An arginine stands at the edge of this site, long, positively charged and open to both stacking and hydrogen bonding. It belongs to a LysR family transcriptional regulator from Bacteroidota, one of a large family of bacterial proteins that bind DNA and control genes. The sequence used here may be a single domain of it.

Target sequence: MFDFRLKVFDTVAKRLNFTKAANELNITQPAVTKHIKEIELNFNIKLFERNGTKIKLTKAGEILLKYTEEILVMSQMC

The binder is a nanobody, a single antibody domain that reaches its target mainly through three loops, CDR1 to CDR3.

Starting nanobody: QVQLQESGGGLVQAGGSLRLSCAASGNTDDIDIMGWYRQAPGKEREFVAAIQLDGDADYADSVKGRFTISRDNAKNTVYLQMNSLKPEDTAVYYCASDNDDYWGQGTQVTVSS

The predicted pose of the binder on its target:
């Protein structure tokens, strides 16, 4: 079964905006934040960092995005 | 499109206080982060404070403990309460949102000694 939290991460990484990702996924912004924090806690990493009004992926976030995109592409091929 | 409108700037003596407001209008549904930058004459624009939709805030070290950012999501408005103002806080203060996609016109804050 595919983990929805990876879809949430992929959406935030593409939009670089938690509220926009929430709107796209039809869930709340606090739910997006919760899903991201669950991934971060499980792996003891940070996926995003904030600099002023900007957010960006950390190095760990970039690595996870590469694997997440591969996983999502493979799931569609089934 | 989003329009940002600042208000509340002015002249104040050192040690005084001002409260800036920034109201967002237009397609505001996707706005997540709103915040403030400032630019003094001859200097680069610098970050002051930002706040997420959920209320999580961040501050530049130079203003921590003196400035407080807050947000009224029902009004799509962000506020900057500036206390214990110093002459070095003199600048044009700009409201900005989400990856610097939107900027206000700026409001002048002048702190006299």
């Amino acid at each position: 079964m595919f983990d929805f939290r990876l879809k949430v991460f992929d959406t935030v990484a593409k939009r670089l905006n938690f509220t926009k990702a929430a709107n796209e996924l039809n869930i709340t912004q606090p739910a997006v934040t919760k899903h991201i924090k669950e991934i971060e806690l499980n792996f003891n990493i940070k996926l995003f960092e904030r600099n002023g009004t900007k957010i960006k992926l950390t190095k760990a976030g970039e690595i996870l995005l590469k694997y997440t995109e591969e996983i999502l592409v493979m799931s569609q091929m089934c | 499109q989003v329009q940002l409108q600042e208000s509340g700037g002015g002249l104040v003596q050192a040690g005084g206080s001002l409260r800036l407001s920034c109201a967002a209008s237009g397609n505001t549904d996707d706005i997540d982060i709103m915040g403030w930058y400032r630019q003094a004459p001859g200097k680069e624009r610098e970050f002051v404070a930002a706040i997420q939709l959920d209320g999580d805030a961040d501050y530049a070290d130079s203003v921590k403990g003196r400035f407080t950012i807050s947000r009224d999501n029902a009004k799509n408005t962000v506020y900057l309460q500036m206390n214990s103002l110093k002459p070095e806080d003199t600048a044009v203060y700009y409201c900005a949102s989400d990856n610097d996609d939107y900027w206000g016109q700026g409001t002048q804050v002048t702190v006299s000694s």

Residues are numbered sequentially along each chain, so antibody numbering schemes do not apply. The arginine is the target's Arg50. It lies in a strand that leads into a loop at Gly52 and Thr53, with Lys54 just beyond and a helix carrying Phe18, Thr19 and Lys20 alongside. The starting nanobody meets this basic surface with many aspartates. Nothing here was tested at the bench: the structures are computed, and so is every effect on binding.

## Asp32, Ala57 and Asp58

What happens when Asp32Asn, Ala57Trp and Asp58Phe go in together? In the starting design, the side chain of Asp32, in CDR1, hydrogen-bonds to the target's Thr19 and to the backbone of Phe18. Ala57 and Asp58, in CDR2, only skim Arg50. The variant is disfavored by the calculation, so the start remains the best design so far. The model cannot settle on a placement for the new side chains. Asn32 gives up a negative charge and two bulky aromatics arrive at once, so the cause can't be pinned on one of them.

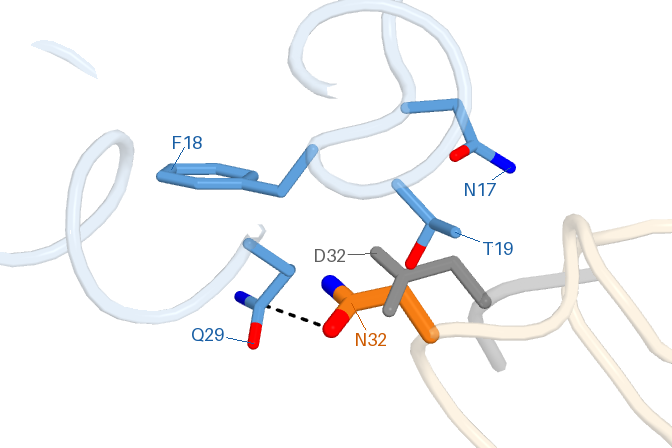
Close-up of Asp32Asn, with the old side chain in gray, the new one in orange and the target's Asn17, Phe18, Thr19 and Gln29 in blue. These views use one predicted model apiece and draw its polar contacts as dashes; the text goes by what most predictions agree on, which may be fewer bonds.

## Ile33 and Asn99

Can two small changes of size, Ile33Val in CDR1 and Asn99Gln in CDR3, be absorbed? Ile33 rests against the target's Thr53. Asn99 pairs backbone to backbone with Thr53, while its side chain hydrogen-bonds to the backbone of Leu16 and Ile55. Predicted affinity decreases, and neither substitution is kept. No reliable new contacts emerge. Valine is shorter than isoleucine and glutamine longer than asparagine, so either fit may suffer.

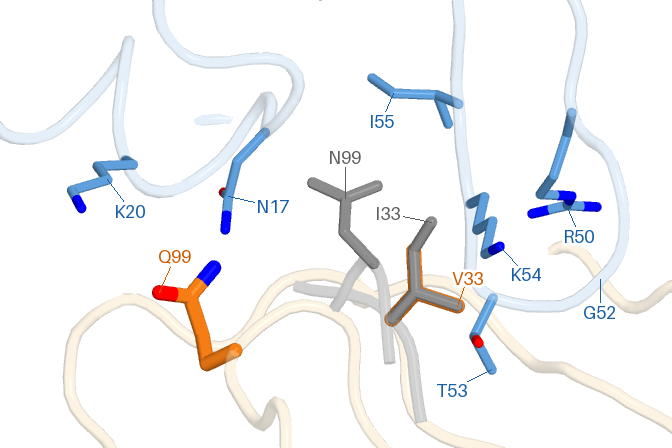
Ile33Val and Asn99Gln laid onto the earlier design's pose, near the target's Asn17, Lys20, Arg50, Gly52, Thr53, Lys54 and Ile55.

## Leu53 alone

What does an aromatic ring do at CDR2 position 53? Leu53 packs against the target's Thr19, and Leu53Tyr is the only substitution. It is favored by the calculation and becomes the best design so far. Tyr53 now packs on Gln29, and the backbone of the binder's Ile31 gains a hydrogen bond to Thr19, though Asp32 loses its own bond to that residue. The larger surface of tyrosine probably helps.

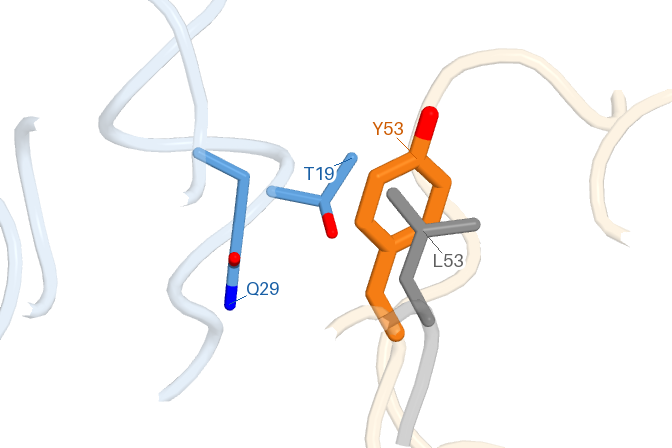
Close-up of Leu53Tyr with the target's Thr19 and Gln29.

## Ala50 alone

Is there room for a longer side chain at position 50? Ala50, in CDR2, sits lightly beside the target's Gly52 and Thr53, and Ala50Gln is tried by itself. The calculation strongly disfavors it, and alanine stays. The model finds no dependable position for Gln50. Its extra bulk is the likely problem, since alanine already lies close to the loop.

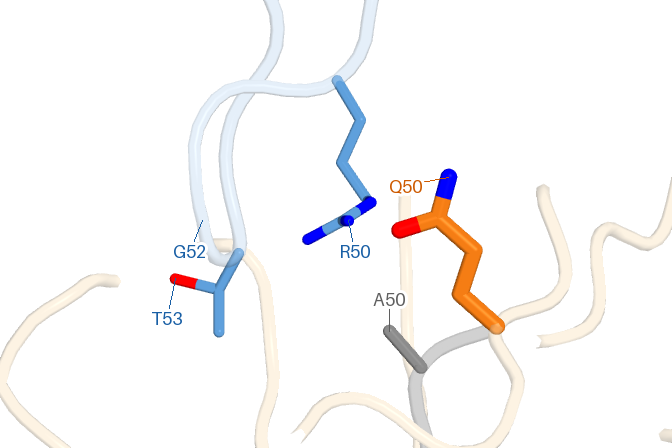
Close-up of Ala50Gln with the target's Arg50, Gly52 and Thr53.

## Asn99 and Asp100

Could a charge be moved one place along CDR3? Asn99Asp and Asp100Ser do roughly that. Asn99 pairs with the backbone of the target's Thr53 and Ile55, while Asp100 forms a salt bridge with Lys54 and hydrogen-bonds to Thr53. Predicted affinity decreases, and the pair is dropped. Asp99 does form a salt bridge with Lys20, but Ser100 merely brushes Lys54, and the binder's Tyr37 loses a hydrogen bond to Thr53. One charge pair seems to have been traded for another, with other contacts lost along the way.

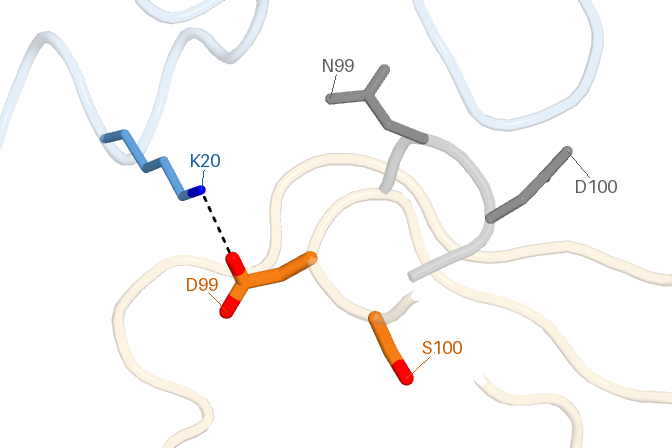
Close-up of Asn99Asp and Asp100Ser, the old binder laid onto the new pose, with the target's Lys20.

## Asp30, Gly35 and Asp54

What if acids give way to bases? This variant carries Asp30Lys, Gly35Glu and Asp54Arg. Asp30 packs on the target's Lys20, hydrogen-bonds to Asn23 and uses its backbone to reach Asn17. Gly35 lies near Thr53, and Asp54 near Gln29 and Thr33. Predicted affinity decreases sharply, and all three are rejected. No new contact can be trusted. A lysine at position 30 would probably repel Lys20, though the three effects can't be separated.

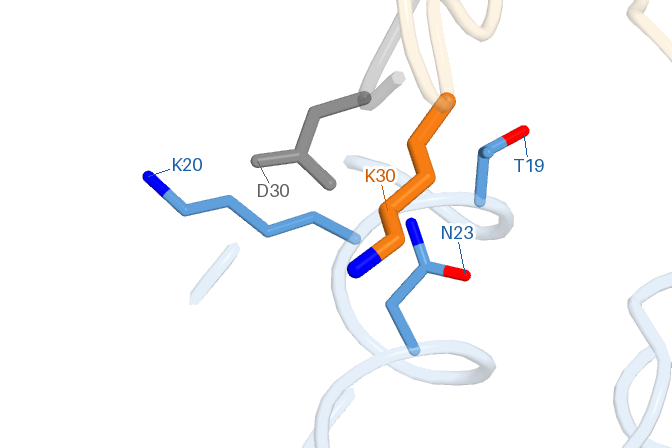
Asp30Lys laid onto the earlier design's pose, near the target's Thr19, Lys20 and Asn23.

## Ile33, Asp56 and Ala96

How much rests on the side chains of Ile33, Asp56 and Ala96? The substitutions are Ile33Val, Asp56Gly and Ala96Glu. Ile33 packs on the target's Arg50 and Thr53, Asp56 holds Arg50 through a salt bridge, and Ala96, in CDR3, just meets Thr53. The variant is strongly disfavored by the calculation, leaving the best design so far unchanged. The interface is no longer resolved with confidence. Glycine has no side chain to offer Arg50, which may be part of the loss.

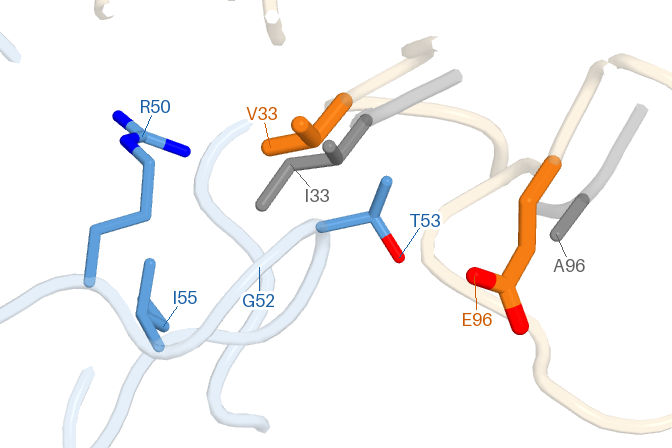
Close-up of Ile33Val and Ala96Glu with the target's Arg50, Gly52, Thr53 and Ile55.

## Asp29 and Gln52

Does Arg50 prefer an aromatic partner? Gln52Tyr tests this in CDR2, accompanied by Asp29Glu in CDR1. Gln52 hydrogen-bonds to the target's Arg50, and Asp29 uses its backbone to hold Asn23. Predicted affinity increases, and both substitutions are carried forward. Glu29 keeps the bond to Asn23. Tyr52 packs on Arg50 and hydrogen-bonds to the backbone of Gly52. An aromatic ring against a positive charge is a plausible source of the gain, but Glu29 came with it.

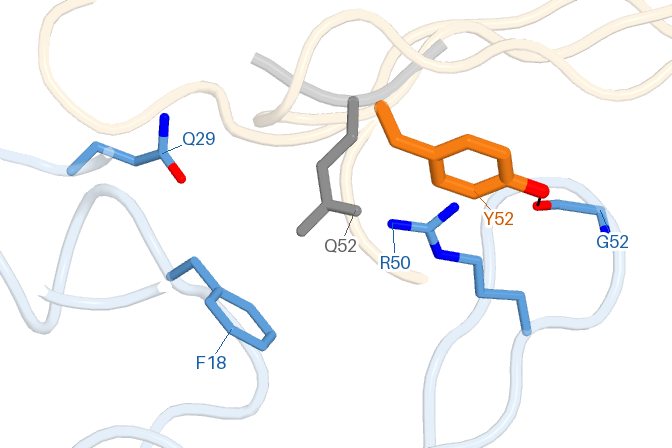
Close-up of Gln52Tyr with the target's Phe18, Gln29, Arg50 and Gly52.

## Asp56 and Asp58

Does CDR2 need both of its acids near Arg50? Asp56Ser and Asp58Asn remove the two charges. Asp56 forms a salt bridge with the target's Arg50, while Asp58 makes no steady contact. Predicted affinity stays about level, so the pair is not adopted. Ser56 still hydrogen-bonds to Arg50 and Asn58 grazes it, though Glu29 loses its backbone bond to Asn23. A polar contact may be nearly enough here without the full charge.

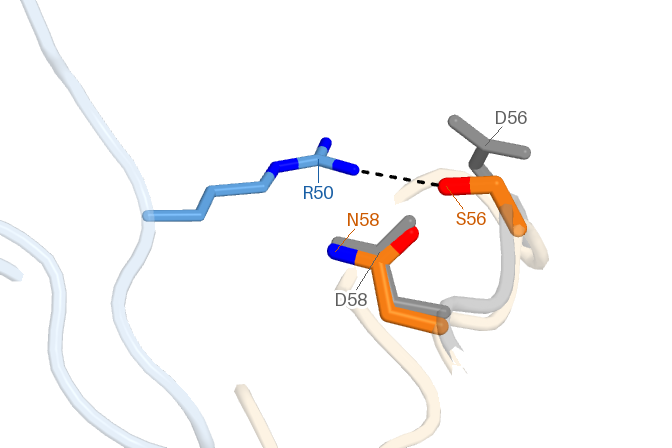
Close-up of Asp56Ser and Asp58Asn with the target's Arg50.

## Tyr53, Ser97 and Asn99

What if leucine returns at position 53 while CDR3 also changes? The substitutions are Tyr53Leu, Ser97Thr and Asn99Thr. Tyr53 packs on the target's Phe18 and Gln29 and hydrogen-bonds to Arg50, Ser97 touches nothing steadily, and Asn99 holds the backbone of Leu16, Thr53 and Ile55. The calculation favors the trio, which becomes the best design so far. Leu53 packs on Gln29, and Thr99 only grazes Asn17, Lys20 and Lys54. Elsewhere, Asp58 gains a salt bridge with Arg50 and Ile33 packs on Lys54. With several hydrogen bonds gone, the contacts do not clearly explain the gain.

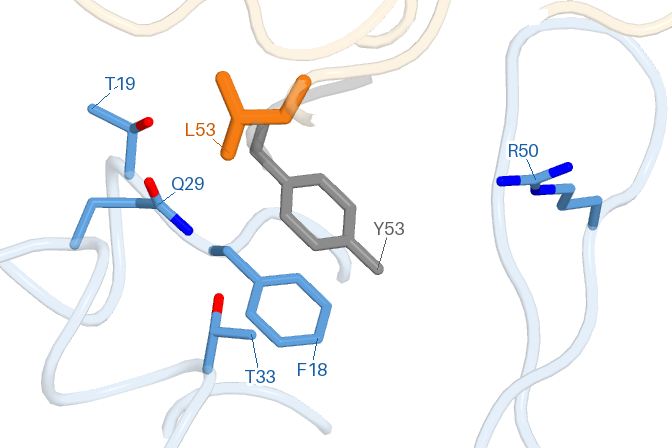
Close-up of Tyr53Leu with the target's Phe18, Thr19, Gln29, Thr33 and Arg50.

## Asp58 alone

How much is the new salt bridge worth? Asp58 now pairs with the target's Arg50, and Asp58Asn, made alone, takes the charge away. Predicted affinity hardly moves, and aspartate stays. Asn58 makes no steady contact. Since other binder residues also hold Arg50, this bridge may be largely redundant.

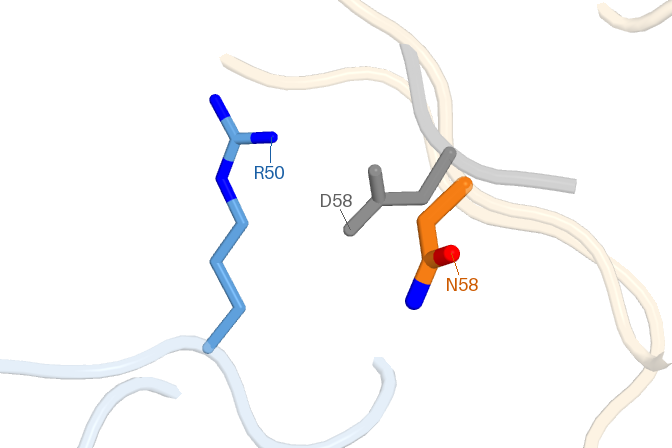
Close-up of Asp58Asn with the target's Arg50.

## Gly35 and Tyr52

Can position 35 take a ring while position 52 changes its own? Gly35Tyr and Tyr52His are combined. Gly35 lies close to the target's Thr53, and Tyr52 packs on Arg50 and bonds to the backbone of Gly52. The variant is strongly disfavored by the calculation, and neither substitution survives. The model offers no firm placement. A large side chain in place of glycine probably crowds the interface, but the histidine could contribute too.

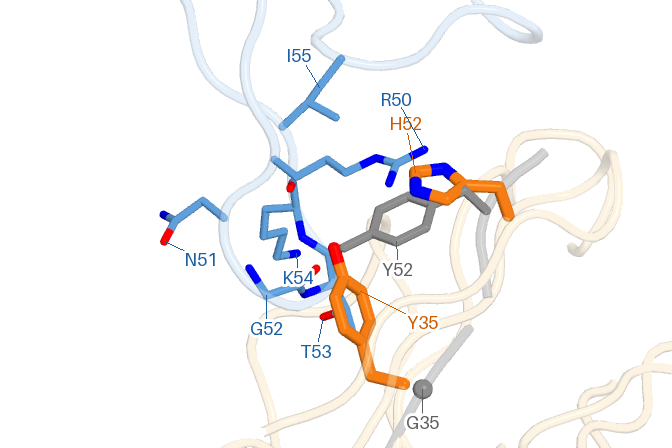
Gly35Tyr and Tyr52His laid onto the earlier design's pose, near the target's Arg50, Asn51, Gly52, Thr53, Lys54 and Ile55.

## Leu53 and Ala96

Will a polar side chain serve at position 53? Leu53Gln is paired with Ala96Leu. Leu53 packs on the target's Gln29, and Ala96 lightly meets Thr53. Predicted affinity drops steeply, and the variant is set aside. Gln53 only grazes Thr19, Leu96 does no more than alanine did, and Tyr52 loses its bond to the backbone of Gly52. Glutamine's polarity probably makes it a poorer packing partner than leucine, though Leu96 may share the blame.

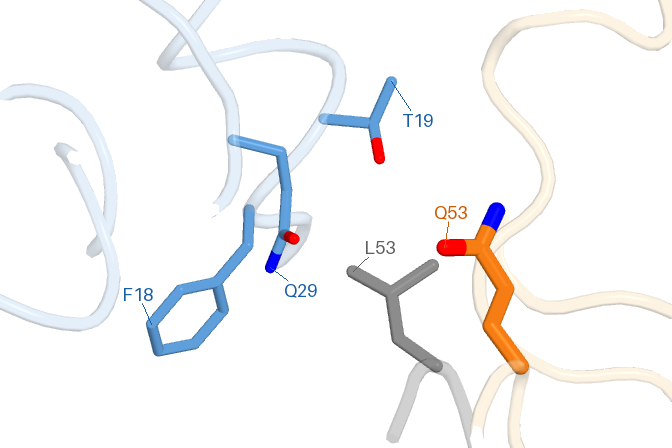
Close-up of Leu53Gln with the target's Phe18, Thr19 and Gln29.

## Asp32 and Gly35

Can greasy side chains replace Asp32 and Gly35? The variant joins Asp32Val to Gly35Leu. Asp32 hydrogen-bonds to the target's Thr19 and to the backbone of Phe18 and Thr19, while Gly35 sits beside Thr53. The calculation strongly disfavors the change, and both original residues remain. No confident interface is left to inspect. Valine's side chain cannot hydrogen-bond, which fits the loss, as does the added bulk at position 35.

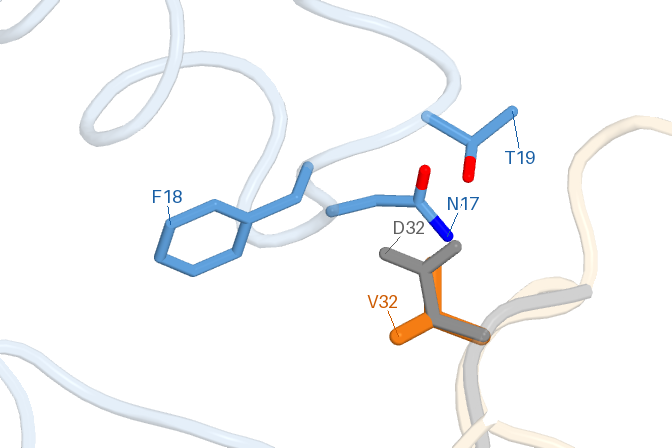
Asp32Val laid onto the earlier design's pose, near the target's Asn17, Phe18 and Thr19.

## Asp56 and Asp58, on the newer background

Do Asp56Ser and Asp58Asn behave differently now that positions 53, 97 and 99 have changed? Both aspartates currently form salt bridges with the target's Arg50. This time predicted affinity increases, and the pair is carried forward into the best design so far. Ser56 hydrogen-bonds to Arg50, and Asn58 only skims it. Asp58Asn alone did almost nothing on this background, so the gain appears to need Ser56. The contacts, which look weaker, don't say why.

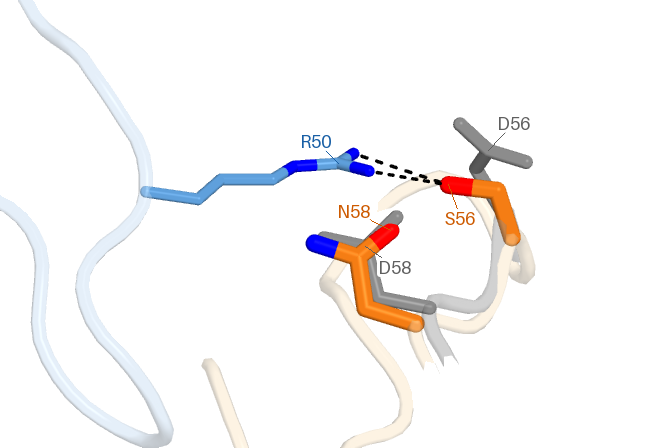
Close-up of Asp56Ser and Asp58Asn with the target's Arg50.

## Ile33 and Ser56

Would a longer acid at position 56 help, with threonine at 33? The substitutions are Ile33Thr and Ser56Glu. Ile33 packs on the target's Thr53 and Lys54, and Ser56 hydrogen-bonds to Arg50. Predicted affinity decreases, and isoleucine and serine stay. Glu56 does gain a salt bridge with Arg50, but Thr33 reaches only Thr53, and Tyr37 loses a hydrogen bond there. The smaller, more polar threonine probably packs less well.

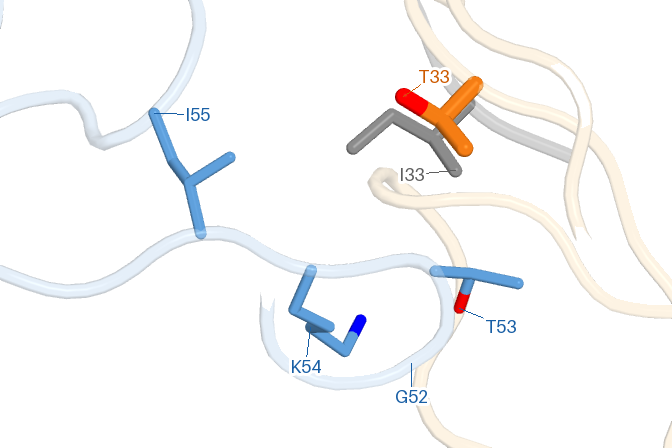
Close-up of Ile33Thr with the target's Gly52, Thr53, Lys54 and Ile55.

## Ile33, Ser56 and Asp100

What about a ring at 33, aspartate back at 56 and proline at 100? Ile33Tyr, Ser56Asp and Asp100Pro are made together. Ile33 packs on the target's Thr53 and Lys54, Ser56 bonds to Arg50, and the backbone of Asp100 bonds to Lys54. The variant is strongly disfavored by the calculation, so none of it is kept. The model gives no secure pose. Proline stiffens the backbone just where it makes contact, one possible cause among three.

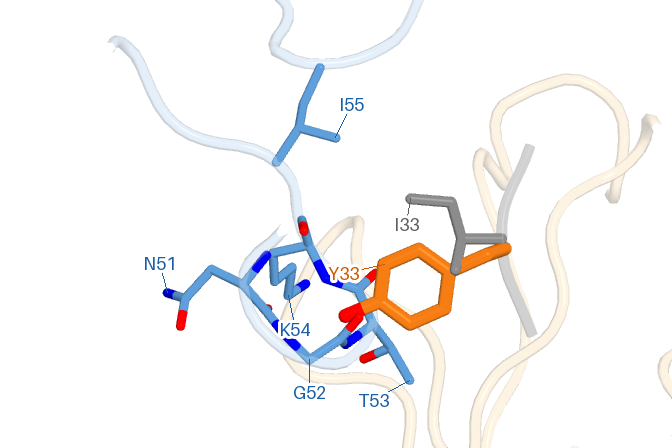
Ile33Tyr laid onto the earlier design's pose, near the target's Asn51, Gly52, Thr53, Lys54 and Ile55.

## What this target wants

The best design overall is the one that took up Ser56 and Asn58 together, and its predicted affinity is far above that of the start.

Final nanobody: QVQLQESGGGLVQAGGSLRLSCAASGNTEDIDIMGWYRQAPGKEREFVAAIYLDGSANYADSVKGRFTISRDNAKNTVYLQMNSLKPEDTAVYYCATDTDDYWGQGTQVTVSS

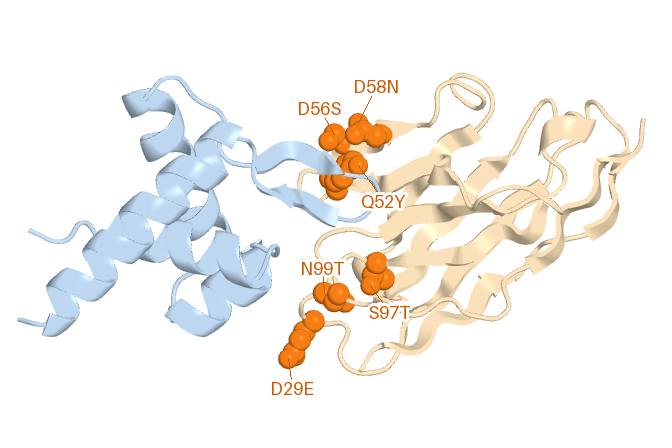
The whole final complex, with the target in pale blue, the binder in pale orange and the side chains that differ from the start as orange spheres.

The predictions favor a binder that meets Arg50 with an aromatic and a small polar side chain: Tyr52 packs on it and Ser56 hydrogen-bonds to it. More acid at position 56 is not clearly better, since both variants that restored it scored worse, though each carried other changes. Position 58 tolerates aspartate or asparagine.

Beside Gln29, position 53 favors leucine or tyrosine over glutamine. Against Thr53 and Lys54, Ile33 looks well sized, as valine, threonine and tyrosine all appear only in disfavored variants, never alone. Small residues suit the tight places: Ala50 is the clearest case, because glutamine was tested there by itself, while Gly35 and Ala96 rest on combined changes.

Acids still matter where the target is basic or offers hydrogen bonds. Asp30 and Asp32 hold the helix side, and Asp100 and Asp101 meet Lys54. Replacing any of the first three came with a predicted loss, always in company; Asp101 was never varied. The things to avoid are positive charge facing Lys20, bulk beside Gly52 and Thr53, and the assumption that one more salt bridge to Arg50 must strengthen binding.